# Covering a Greasy, Helical Surface: A Minibinder for a Plant Phosphotransfer Protein

## The chemical problem

How does a small protein hold on to a surface that is part grease, part small polar residues and part charge? The target is a histidine-containing phosphotransfer protein from Pentapetalae, a large group of flowering plants. Proteins of this family relay phosphoryl groups in plant signalling. The binder is a minibinder of 78 residues. Everything described here, structures and effects alike, comes from a structural model: likely, but not verified by experiment.

Target sequence: MENQKKRQAAYMKRSLLDQGYLDEQFIHLEELQDDANPNFVEEVVKLYYTDSARYVRNIELALENGPYDFARLDNMMYQFKGSSSSIGARRVKRHCSQFQEYCNAKNIEGCRNTFQEVKQEYDTLKTKLETYFQMER

Starting binder sequence: GFEEALLEFVEDIFEGKGKDSKPVVEEVEKLLEEGKATDDKEIKSEYRKAILRLIEASVQLTPIEIVVIDRLLQKILP

Co-folded model of the target and the binder:
């Protein structure tokens, strides 16, 4: 049972990397985990969930009503992109970049549409990572 | 190793801000070399702090970026 779960976790991690949900930065996080810090990766990812929820909520509120502050939207998405990059969330990072392009163009409808894509990619990744860590336990 | 991982991580942060990382990376490399040259753990700790402050002075870091950098520095200068 436990050995089966560990093999399943290894297969799931490989799949996440192969499909681009994660990149090599996630492997770098795992290399930082040791006996003194045995839950490091999961703890960082939990912090990512907390920070991401705040970024998503704040960006969502800023997109609801004008006048729109594109510089503020860009900065909030930049922070979300930085957090996503730090855990190797390649798909989320890419969509954050697409949102920032629309901010630079001052295209509010492009920002809104791309924000929904960012949310969808983040929600998908969160679900996959929660499953992955349940297998690791 | 971990030094290469730290430098790549810092470079990626600066690239995301549209900033040139070269001056900071060069100074981080110097501080890492100096910190590796001593066996004194308290001095190594001061180098770890100096490196983080140097990076923070040049770019705003998210909480996760700080945690990852700090962990990498502990691996390089234990």
């Amino acid at each position: 049972m436990e050995n089966q779960k560990k093999r399943q976790a290894a297969y799931m991690k490989r799949s996440l990397l192969d499909q681009g949900y994660l990149d090599e930065q996630f492997i770098h996080l795992e290399e930082l985990q040791d006996d003194a810090n045995p839950n490091f990766v999961e703890e960082v990812v939990k912090l990512y969930y907390t920070d991401s929820a705040r970024y998503v909520r704040n960006i969502e509120l800023a997109l609801e009503n004008g006048p729109y502050d594109f510089a503020r939207l860009d900065n909030m998405m930049y922070q979300f992109k930085g957090s996503s990059s730090s855990i190797g969330a390649r798909r989320v990072k890419r969509h954050c970049s697409q949102f920032q392009e629309y901010c630079n163009a001052k295209n509010i409808e492009g920002c809104r549409n791309t924000f929904q894509e960012v949310k969808q990619e983040y929600d998908t990744l969160k679900t996959k990572l929660e499953t992955y860590f349940q297998m690791e336990r | 190793g971990f030094e290469e991982a730290l430098l790549e991580f810092v470079e990626d942060i600066f690239e995301g801000k549209g900033k040139d990382s070269k001056p900071v990376v060069e100074e981080v490399e110097k501080l890492l070399e100096e910190g590796k040259a001593t066996d004194d753990k308290e001095i190594k700790s001061e180098y770890r702090k100096a490196i983080l402050r140097l990076i923070e002075a040049s770019v705003q870091l998210t909480p996760i970026e700080i945690v990852v950098i700090d962990r990498l520095l502990q691996k390089i200068l234990p």

The target site is built mostly from helices. Its Leu29, Leu32, Phe40, Val44 and Leu47 offer hydrophobic surface. Tyr48 and Tyr78 add aromatic rings, and Gly82, Ser83 and Ser86 form a stretch of small residues. Asp34 brings negative charge, Lys81 positive.

The starting binder meets this surface mainly with two helices. From helix 1, Phe2 rests on the target's Leu32, Phe9 on Gln25 and Ser86, and Lys17 on Tyr78. From helix 4, Ile64, Val67, Arg71, Leu72 and Lys75 face the target, with Thr62 in the loop just before. Each trial below changes the current lead, which is the best design so far by the model.

## Trial 1: Ile64 to Phe

This mutation replaces a branched aliphatic side chain near the start of helix 4 with an aromatic one. It is predicted to be severely damaging, so the starting design stays the current lead. Ile64 sits against the target's Leu47, Tyr48, Ser83 and Ser86. With Phe64 the model finds no placement it trusts, so no new contacts can be read. A likely reason is size: the bulkier ring may not fit where isoleucine does.

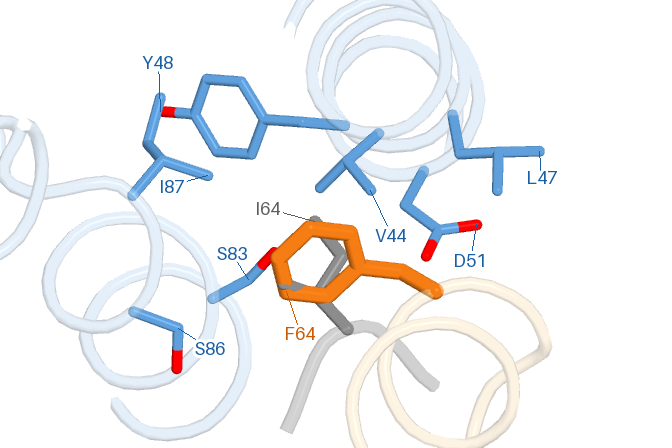
Ile64 to Phe, with the old side chain in gray, the new one in orange and target residues, including Leu47, Tyr48, Ser83 and Ser86, in blue. Here and below, any dashes link polar atoms that lie close in one sampled model; the text follows the consensus of the predictions, so the two can differ.

## Trial 2: Ile13 to Phe and Glu65 to Asp

One mutation enlarges a helix 1 residue; the other shortens an acidic residue on helix 4. Together their predicted effect is negative, and the lead is unchanged. Ile13 makes only passing contact with the target's Tyr78, whereas the backbone of Phe13 hydrogen-bonds to it. Asp65 gains a hydrogen bond to Ser86, which Glu65 merely grazes. Meanwhile the binder's Ile64 loses its packing on Ser86. These mixed changes do not clearly explain the result, and the pair cannot be separated here.

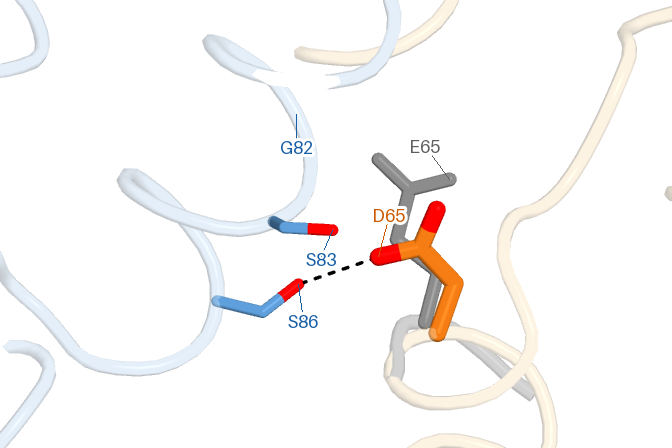
Glu65 to Asp, shown with the target's Gly82, Ser83 and Ser86.

## Trial 3: Pro63 to Phe and Arg71 to Asp

Here a proline at the start of helix 4 becomes aromatic, and a basic residue further along becomes acidic. The pair is much less likely to bind, by the model, and is not kept. Pro63 has only slight contact with the target's Leu47, Asp51 and Tyr55. Arg71 does far more: it packs on Leu32, Asn37 and Phe40, forms a salt bridge with Asp34, and its side chain hydrogen-bonds to the backbone of Leu32. The mutant has no dependable pose. Asp71 would bring negative charge towards the target's Asp34, so repulsion may contribute, but Phe63 could be at fault too.

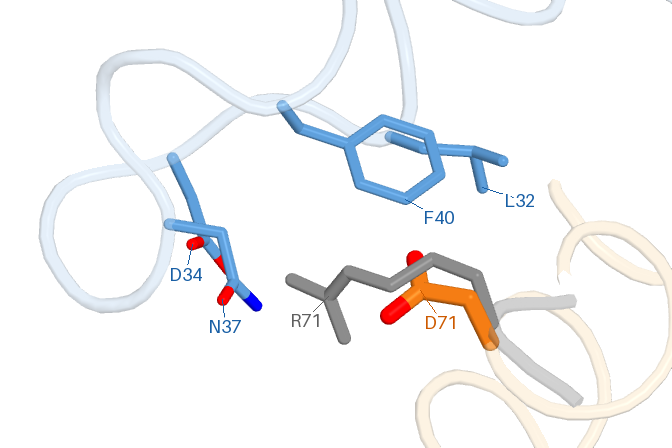
Arg71 to Asp, shown with the target's Leu32, Asp34, Asn37 and Phe40.

## Trial 4: Val68 to Ile

This mutation adds a single carbon to a helix 4 side chain. It is predicted to be advantageous, and the Ile68 design becomes the current lead. Val68 has only light contact with the target's Gln25, Leu29 and Leu32, while Ile68 packs against Leu29 and Ser86. The longer hydrophobic side chain probably covers the surface better.

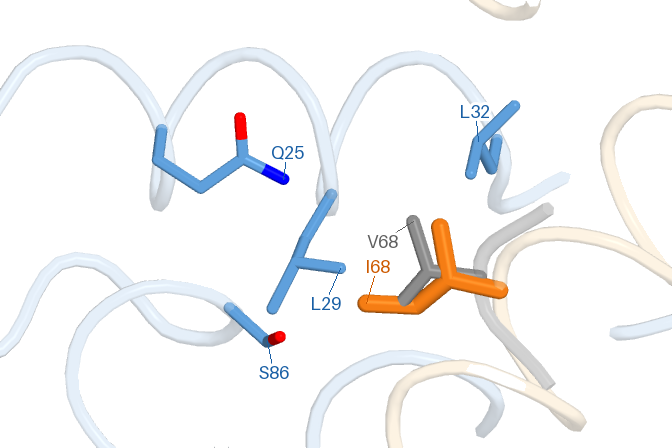
Val68 to Ile, shown with the target's Gln25, Leu29, Leu32 and Ser86.

## Trial 5: Leu32 to Ala and Glu65 to Pro

The first mutation trims the binder's own Leu32, on helix 2; the second puts proline into helix 4. The combination is predicted to be strongly damaging, and the lead stands. The binder's Leu32 has no lasting contact with the target, either before or after the change. Glu65 brushes Gly82 and Ser86, and Pro65 brushes only Ser86. Such small differences at the interface do not explain so large a loss. The cause may lie within the binder's own fold, but this trial cannot show which mutation is responsible.

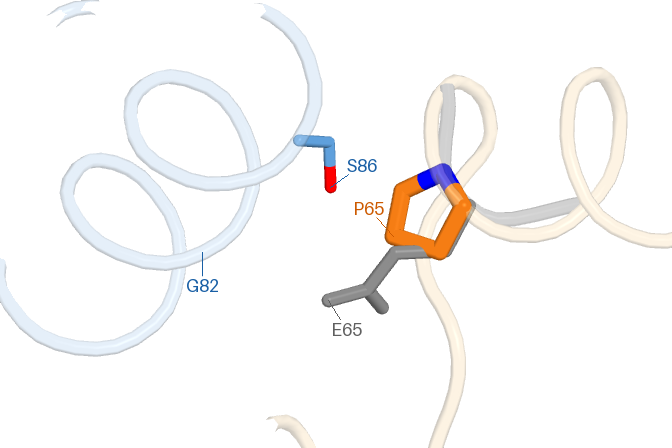
Glu65 to Pro, shown with the target's Gly82 and Ser86.

## Trial 6: Lys22 to Ser and Leu72 to Tyr

A helix 2 lysine becomes a small polar residue, and a helix 4 leucine becomes aromatic. The pair is predicted to be tolerated, with no clear change, and the lead is kept. Residue 22 has no steady contact with the target in either form. Leu72 and Tyr72 both pack on the target's Leu32, although Ile64 loses its contact with Ser86. Tyrosine's ring probably gives Leu32 enough hydrophobic surface to stand in for leucine.

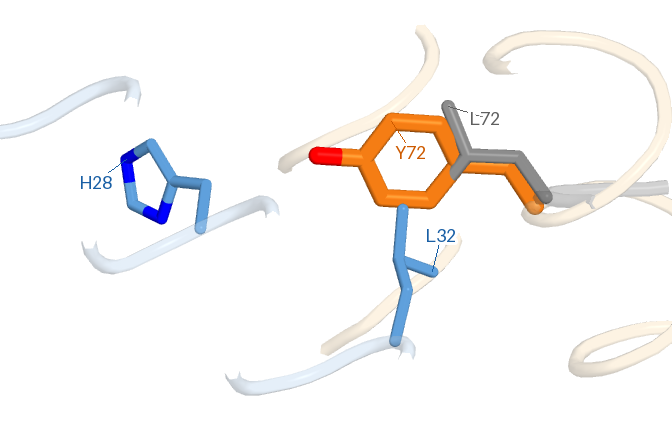
Leu72 to Tyr, shown with the target's His28 and Leu32.

## Trial 7: Ile64 to Tyr and Lys75 to His

Position 64 receives an aromatic ring with a hydroxyl group, and a lysine near the end of helix 4 becomes histidine. By the model this pair is far less likely to bind, and it is set aside. In the current lead, Ile64 packs on the target's Leu47, Tyr48, Ser86 and Ile87, while Lys75 packs on Leu32 and forms a salt bridge with Asp34. Neither replacement can be placed with confidence. Excess bulk at position 64 is a plausible cause, in keeping with Phe64, though His75 changes at the same time.

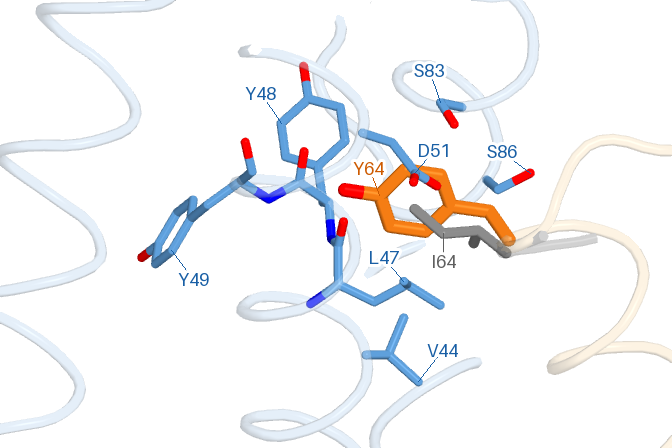
Ile64 to Tyr, with the variant laid onto the earlier design's pose, near the target's Leu47, Tyr48, Ser83 and Ser86.

## Trial 8: Phe2 to Lys and Gln60 to Trp

A helix 1 aromatic becomes a charged residue, while a loop glutamine becomes a large aromatic. The predicted effect is negative, and the lead does not change. Lys2 still rests on the target's Leu32, as Phe2 does. Trp60 packs on Gln79, where Gln60 only skims Asn75 and Gln79. The contacts alone therefore do not predict a loss. One possibility is that a charged side chain suits the greasy Leu32 less well than an aromatic ring, but the trial does not isolate position 2.

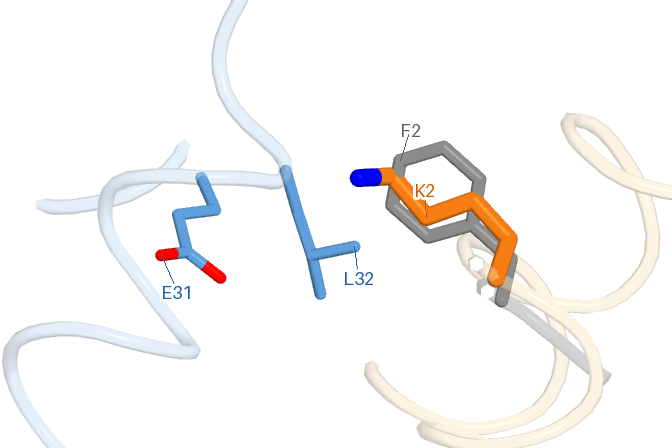
Phe2 to Lys, shown with the target's Glu31 and Leu32.

## Trial 9: Lys75 to Pro

This single mutation removes a long, positively charged side chain near the end of helix 4. It is predicted to be tolerated, with about the same result, and the lead keeps Lys75. The packing on the target's Leu32 and the salt bridge with Asp34 both disappear, and Pro75 makes no steady contact. Phe9 also loses its hold on Ser86. Arg71 still pairs with Asp34, which may be why the loss costs so little.

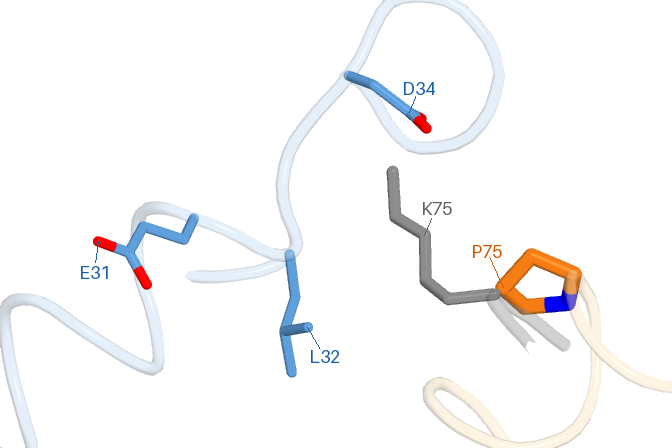
Lys75 to Pro, shown with the target's Glu31, Leu32 and Asp34.

## Trial 10: Ile13 to Val and Glu65 to Asp

Asp65 returns, this time beside a slightly smaller residue at position 13. The pair is less likely to bind than the lead, by the model, and is not adopted. In the lead, the backbone of Ile13 hydrogen-bonds to the target's Tyr78; Val13 has no steady contact. Asp65 again gains a hydrogen bond to Ser86. The lost backbone bond might matter, yet Phe13 had such a bond in a losing pair, so the contacts do not settle the question.

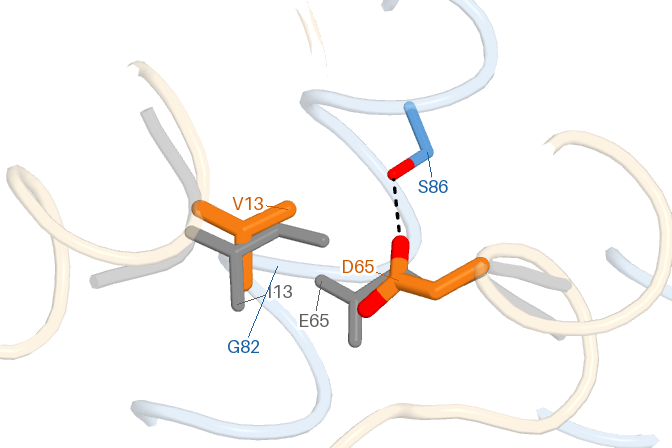
Glu65 to Asp together with Ile13 to Val, shown with the target's Gly82 and Ser86.

## Trial 11: Lys17 to Arg and Arg71 to Leu

One mutation swaps one basic residue for another on helix 1; the other replaces a basic residue on helix 4 with a greasy one. Together they are predicted to be tolerated, roughly matching the lead, which remains in place. Arg17 keeps the packing on the target's Tyr78 and adds hydrogen bonds to it from both side chain and backbone. Leu71 gives up the salt bridge with Asp34 and the hydrogen bond to the backbone of Leu32, but still packs on Leu32, Asn37 and Phe40. The side chain of Lys75 now bonds to that Leu32 backbone. The retained hydrophobic packing may offset the lost charge.

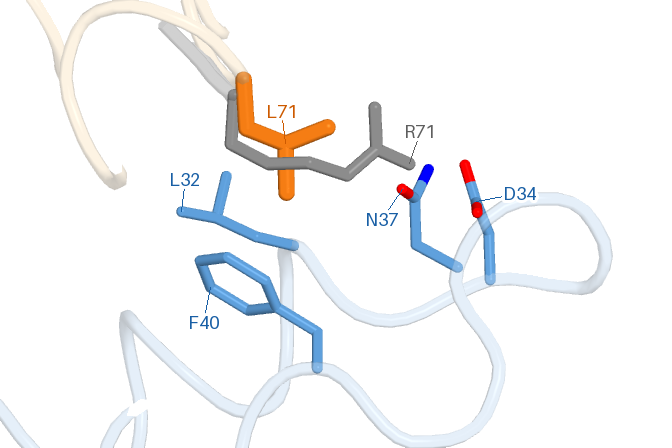
Arg71 to Leu, shown with the target's Leu32, Asp34, Asn37 and Phe40.

## Trial 12: Gly16 to Leu and Thr62 to Leu

Both mutations introduce leucine, one on helix 1 and one in the loop before helix 4. The predicted effect is positive, and this design becomes the current lead. Gly16 hardly meets the target's Tyr78, whereas Leu16 packs on Lys81. Thr62 packs on Gln79 alone; Leu62 also covers Gly82 and Ser83. Elsewhere, Phe2 gains packing on Glu31 and Ile64 on Val44. Larger hydrophobic side chains probably bury more of the surface, but the gain belongs to the pair.

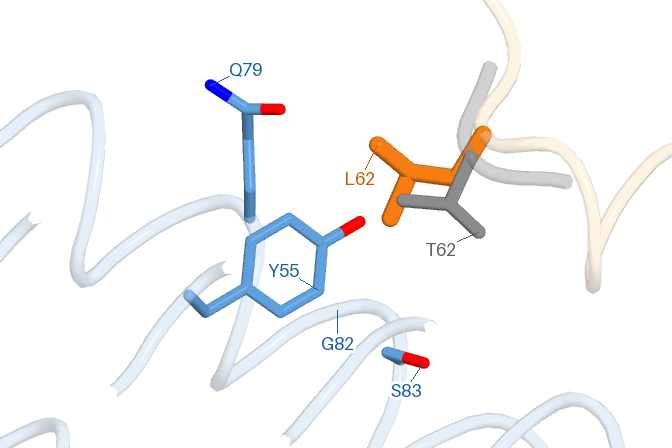
Thr62 to Leu, shown with the target's Tyr55, Gln79, Gly82 and Ser83.

## Trial 13: Glu65 to Asp

Now the shorter acid is tried by itself. It is predicted to be neutral, so the lead keeps Glu65. Asp65 makes its hydrogen bond to the target's Ser86. Ile64 gains packing on Ile87 but loses it on Ser86, and Phe2 loses Glu31. The gains and losses may roughly cancel. This result also casts suspicion on the position 13 changes in the two earlier pairs, although the surrounding design has since changed.

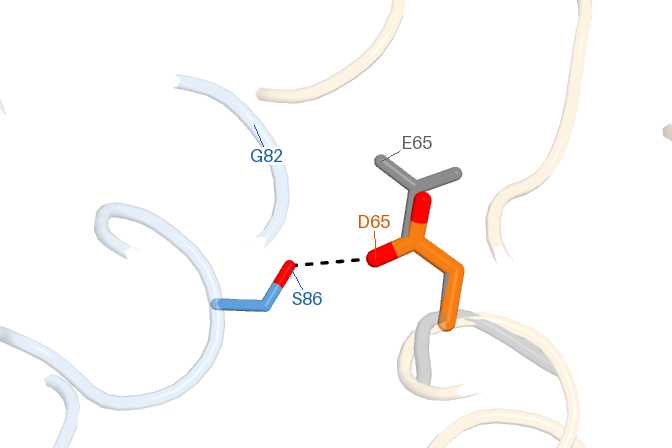
Glu65 to Asp as a single mutation, shown with the target's Gly82 and Ser86.

## Trial 14: Ile68 to Ser

A hydrophobic side chain on helix 4 becomes small and polar. The mutation is predicted to be highly damaging, and the lead keeps Ile68. Ile68 packs on the target's Leu29, Val44 and Ser86; Ser68 touches only Leu29 and Leu32, and lightly. Phe2 also loses its packing on Glu31. A short polar side chain is probably a poor partner for this greasy patch.

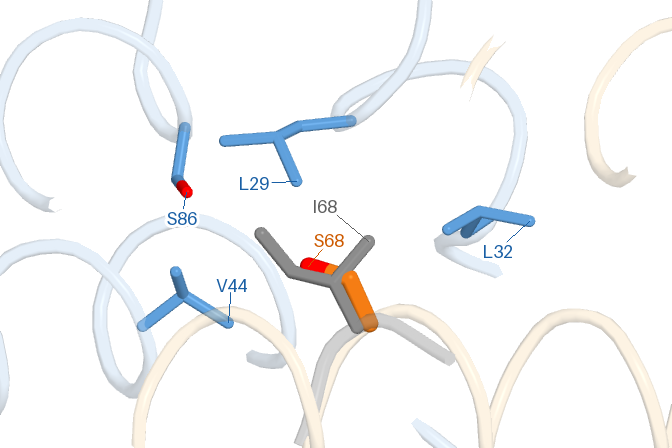
Ile68 to Ser, shown with the target's Leu29, Leu32, Val44 and Ser86.

## Trial 15: Leu62 to Gly

This mutation strips the side chain from the loop position before helix 4. It is predicted to be damaging, and Leu62 stays in the lead. Leu62 packs on the target's Gln79, Gly82 and Ser83, while Gly62 holds on to none of them. Phe2 loses Glu31, and Ile64 loses Val44 and Ser86. With no side chain, glycine cannot supply the hydrophobic cover, which is the likely reason.

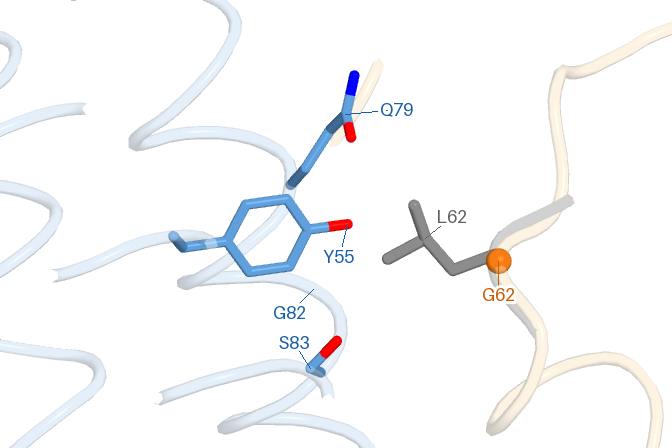
Leu62 to Gly, shown with the target's Tyr55, Gln79, Gly82 and Ser83.

## Trial 16: Leu16 to Ile and Lys75 to Gln

One hydrophobic residue replaces another on helix 1, and a charged residue on helix 4 becomes neutral. The pair is predicted to be tolerated, with no real change, and neither mutation is carried forward. Ile16 packs on the target's Tyr78, Lys81 and Lys93, where Leu16 packs on Lys81 only. Gln75 has just faint contact with Leu32 and Asp34, and the salt bridge is gone. Ile16's wider contacts may compensate for that loss.

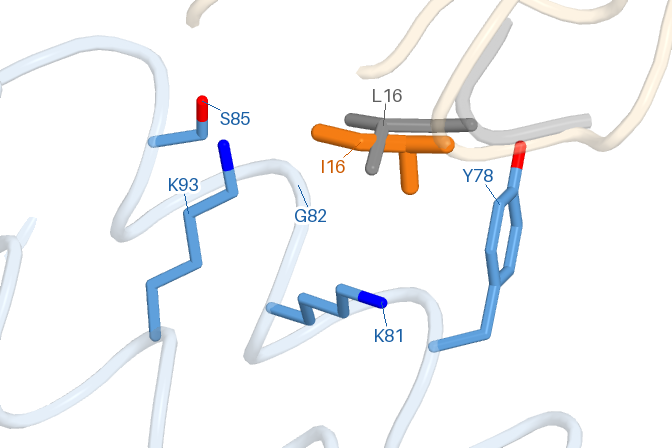
Leu16 to Ile, shown with the target's Tyr78, Lys81, Gly82, Ser85 and Lys93.

## Trial 17: Lys75 to Arg

This mutation keeps the positive charge but changes the group that carries it. The model predicts an effect close to nil, and the lead retains Lys75. Arg75 preserves the salt bridge with the target's Asp34, and its side chain hydrogen-bonds to the backbone of Glu31 and Leu32, in place of lysine's packing on Leu32. The shared positive charge probably makes the two residues near equivalents here.

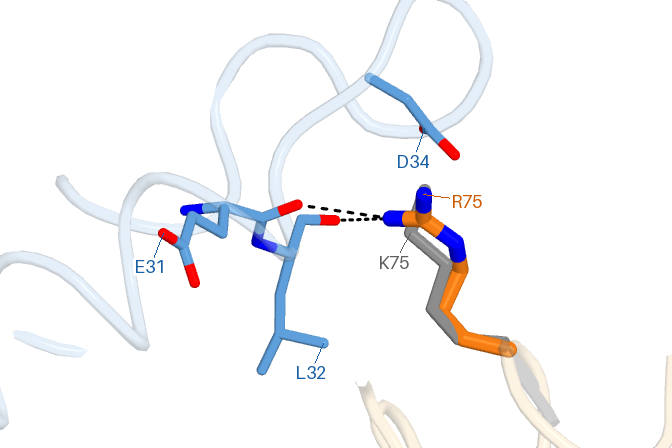
Lys75 to Arg, shown with the target's Glu31, Leu32 and Asp34.

## Trial 18: Ala5 to Leu and Glu65 to Gln

A small helix 1 residue becomes a larger hydrophobic one, and the acid at position 65 becomes its neutral counterpart. The pair is predicted to be advantageous, and it becomes the current lead. Ala5 has no steady contact with the target, but Leu5 packs on His28. Gln65 grazes Gly82 and Ser86 just as Glu65 does. The new packing makes Leu5 the likelier contributor, though no trial separates the two.

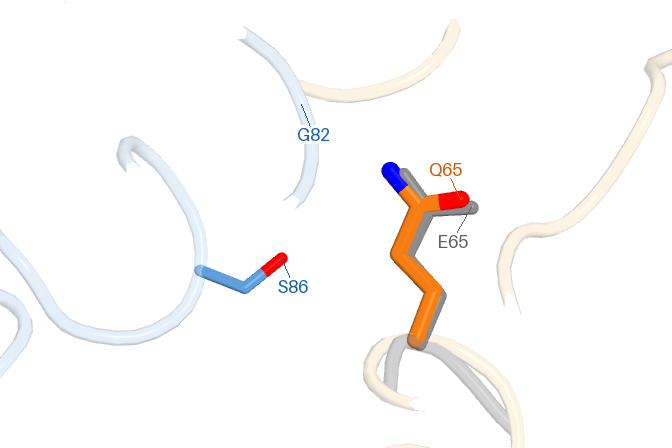
Glu65 to Gln, shown with the target's Gly82 and Ser86.

## Trial 19: Leu72 to Met

Methionine replaces leucine on helix 4, one flexible hydrophobic residue for another. The mutation is predicted to be tolerated, with essentially the same result, and the lead keeps Leu72. Both side chains pack on the target's Leu32. Their similar size and greasy character probably explain the match.

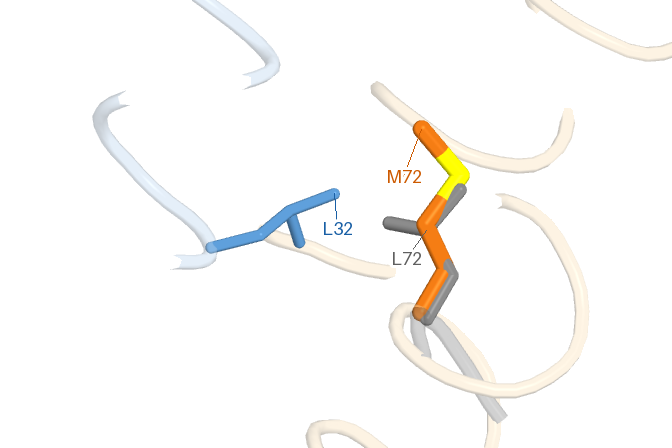
Leu72 to Met, shown with the target's Leu32.

## The best design

The best design overall is the lead set in trial 18. It differs from the start by Leu5, Leu16, Leu62, Gln65 and Ile68, and is predicted to be far better than the starting binder.

Final binder sequence: GFEELLLEFVEDIFELKGKDSKPVVEEVEKLLEEGKATDDKEIKSEYRKAILRLIEASVQLLPIQIVIIDRLLQKILP

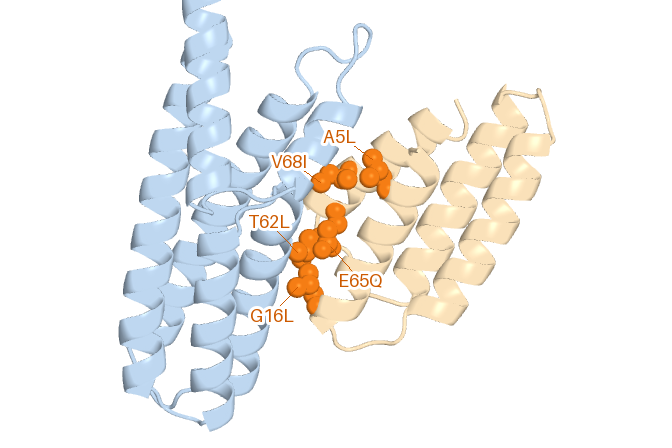
The whole final complex, with the target in pale blue, the binder in pale orange and the side chains that differ from the start as orange spheres.

## What this target wants from a binder

The predictions favor a hydrophobic core of contacts on helix 4, extended by the loop before it and by helix 1. Position 68 gives the clearest lesson: isoleucine beats valine, and serine is severely damaging. Position 64 favors isoleucine against the target's Leu47 and Tyr48. Phenylalanine fails there alone, and tyrosine fails alongside His75, so aromatic bulk is best avoided. Position 62 favors leucine over Gln79 and Gly82, and glycine should be avoided.

Position 72 needs a sizeable hydrophobic surface against the target's Leu32: leucine and methionine serve equally well, and tyrosine is accepted in a pair. On helix 1, leucine at positions 5 and 16 arrives in winning pairs, so each is promising rather than proven; isoleucine at 16 also appears acceptable. Phe2 is worth keeping, since its change to lysine belongs to a losing pair. So is Ile13, whose two replacements were both tried beside Asp65 and both lost.

Charge matters less than it first appears. Lys75 can become arginine or proline with little predicted cost, and glutamine is accepted in a pair. Arg71 can become leucine, at least beside Arg17, but aspartate there is a risk near the target's Asp34, even though Phe63 clouds that result. No trial removes both positive charges at once, so keeping at least one is prudent. At position 65, aspartate gains a hydrogen bond yet no predicted advantage. The broader lesson is that an added polar contact does not guarantee a better binder, while well-sized hydrophobic cover is the more dependable route here.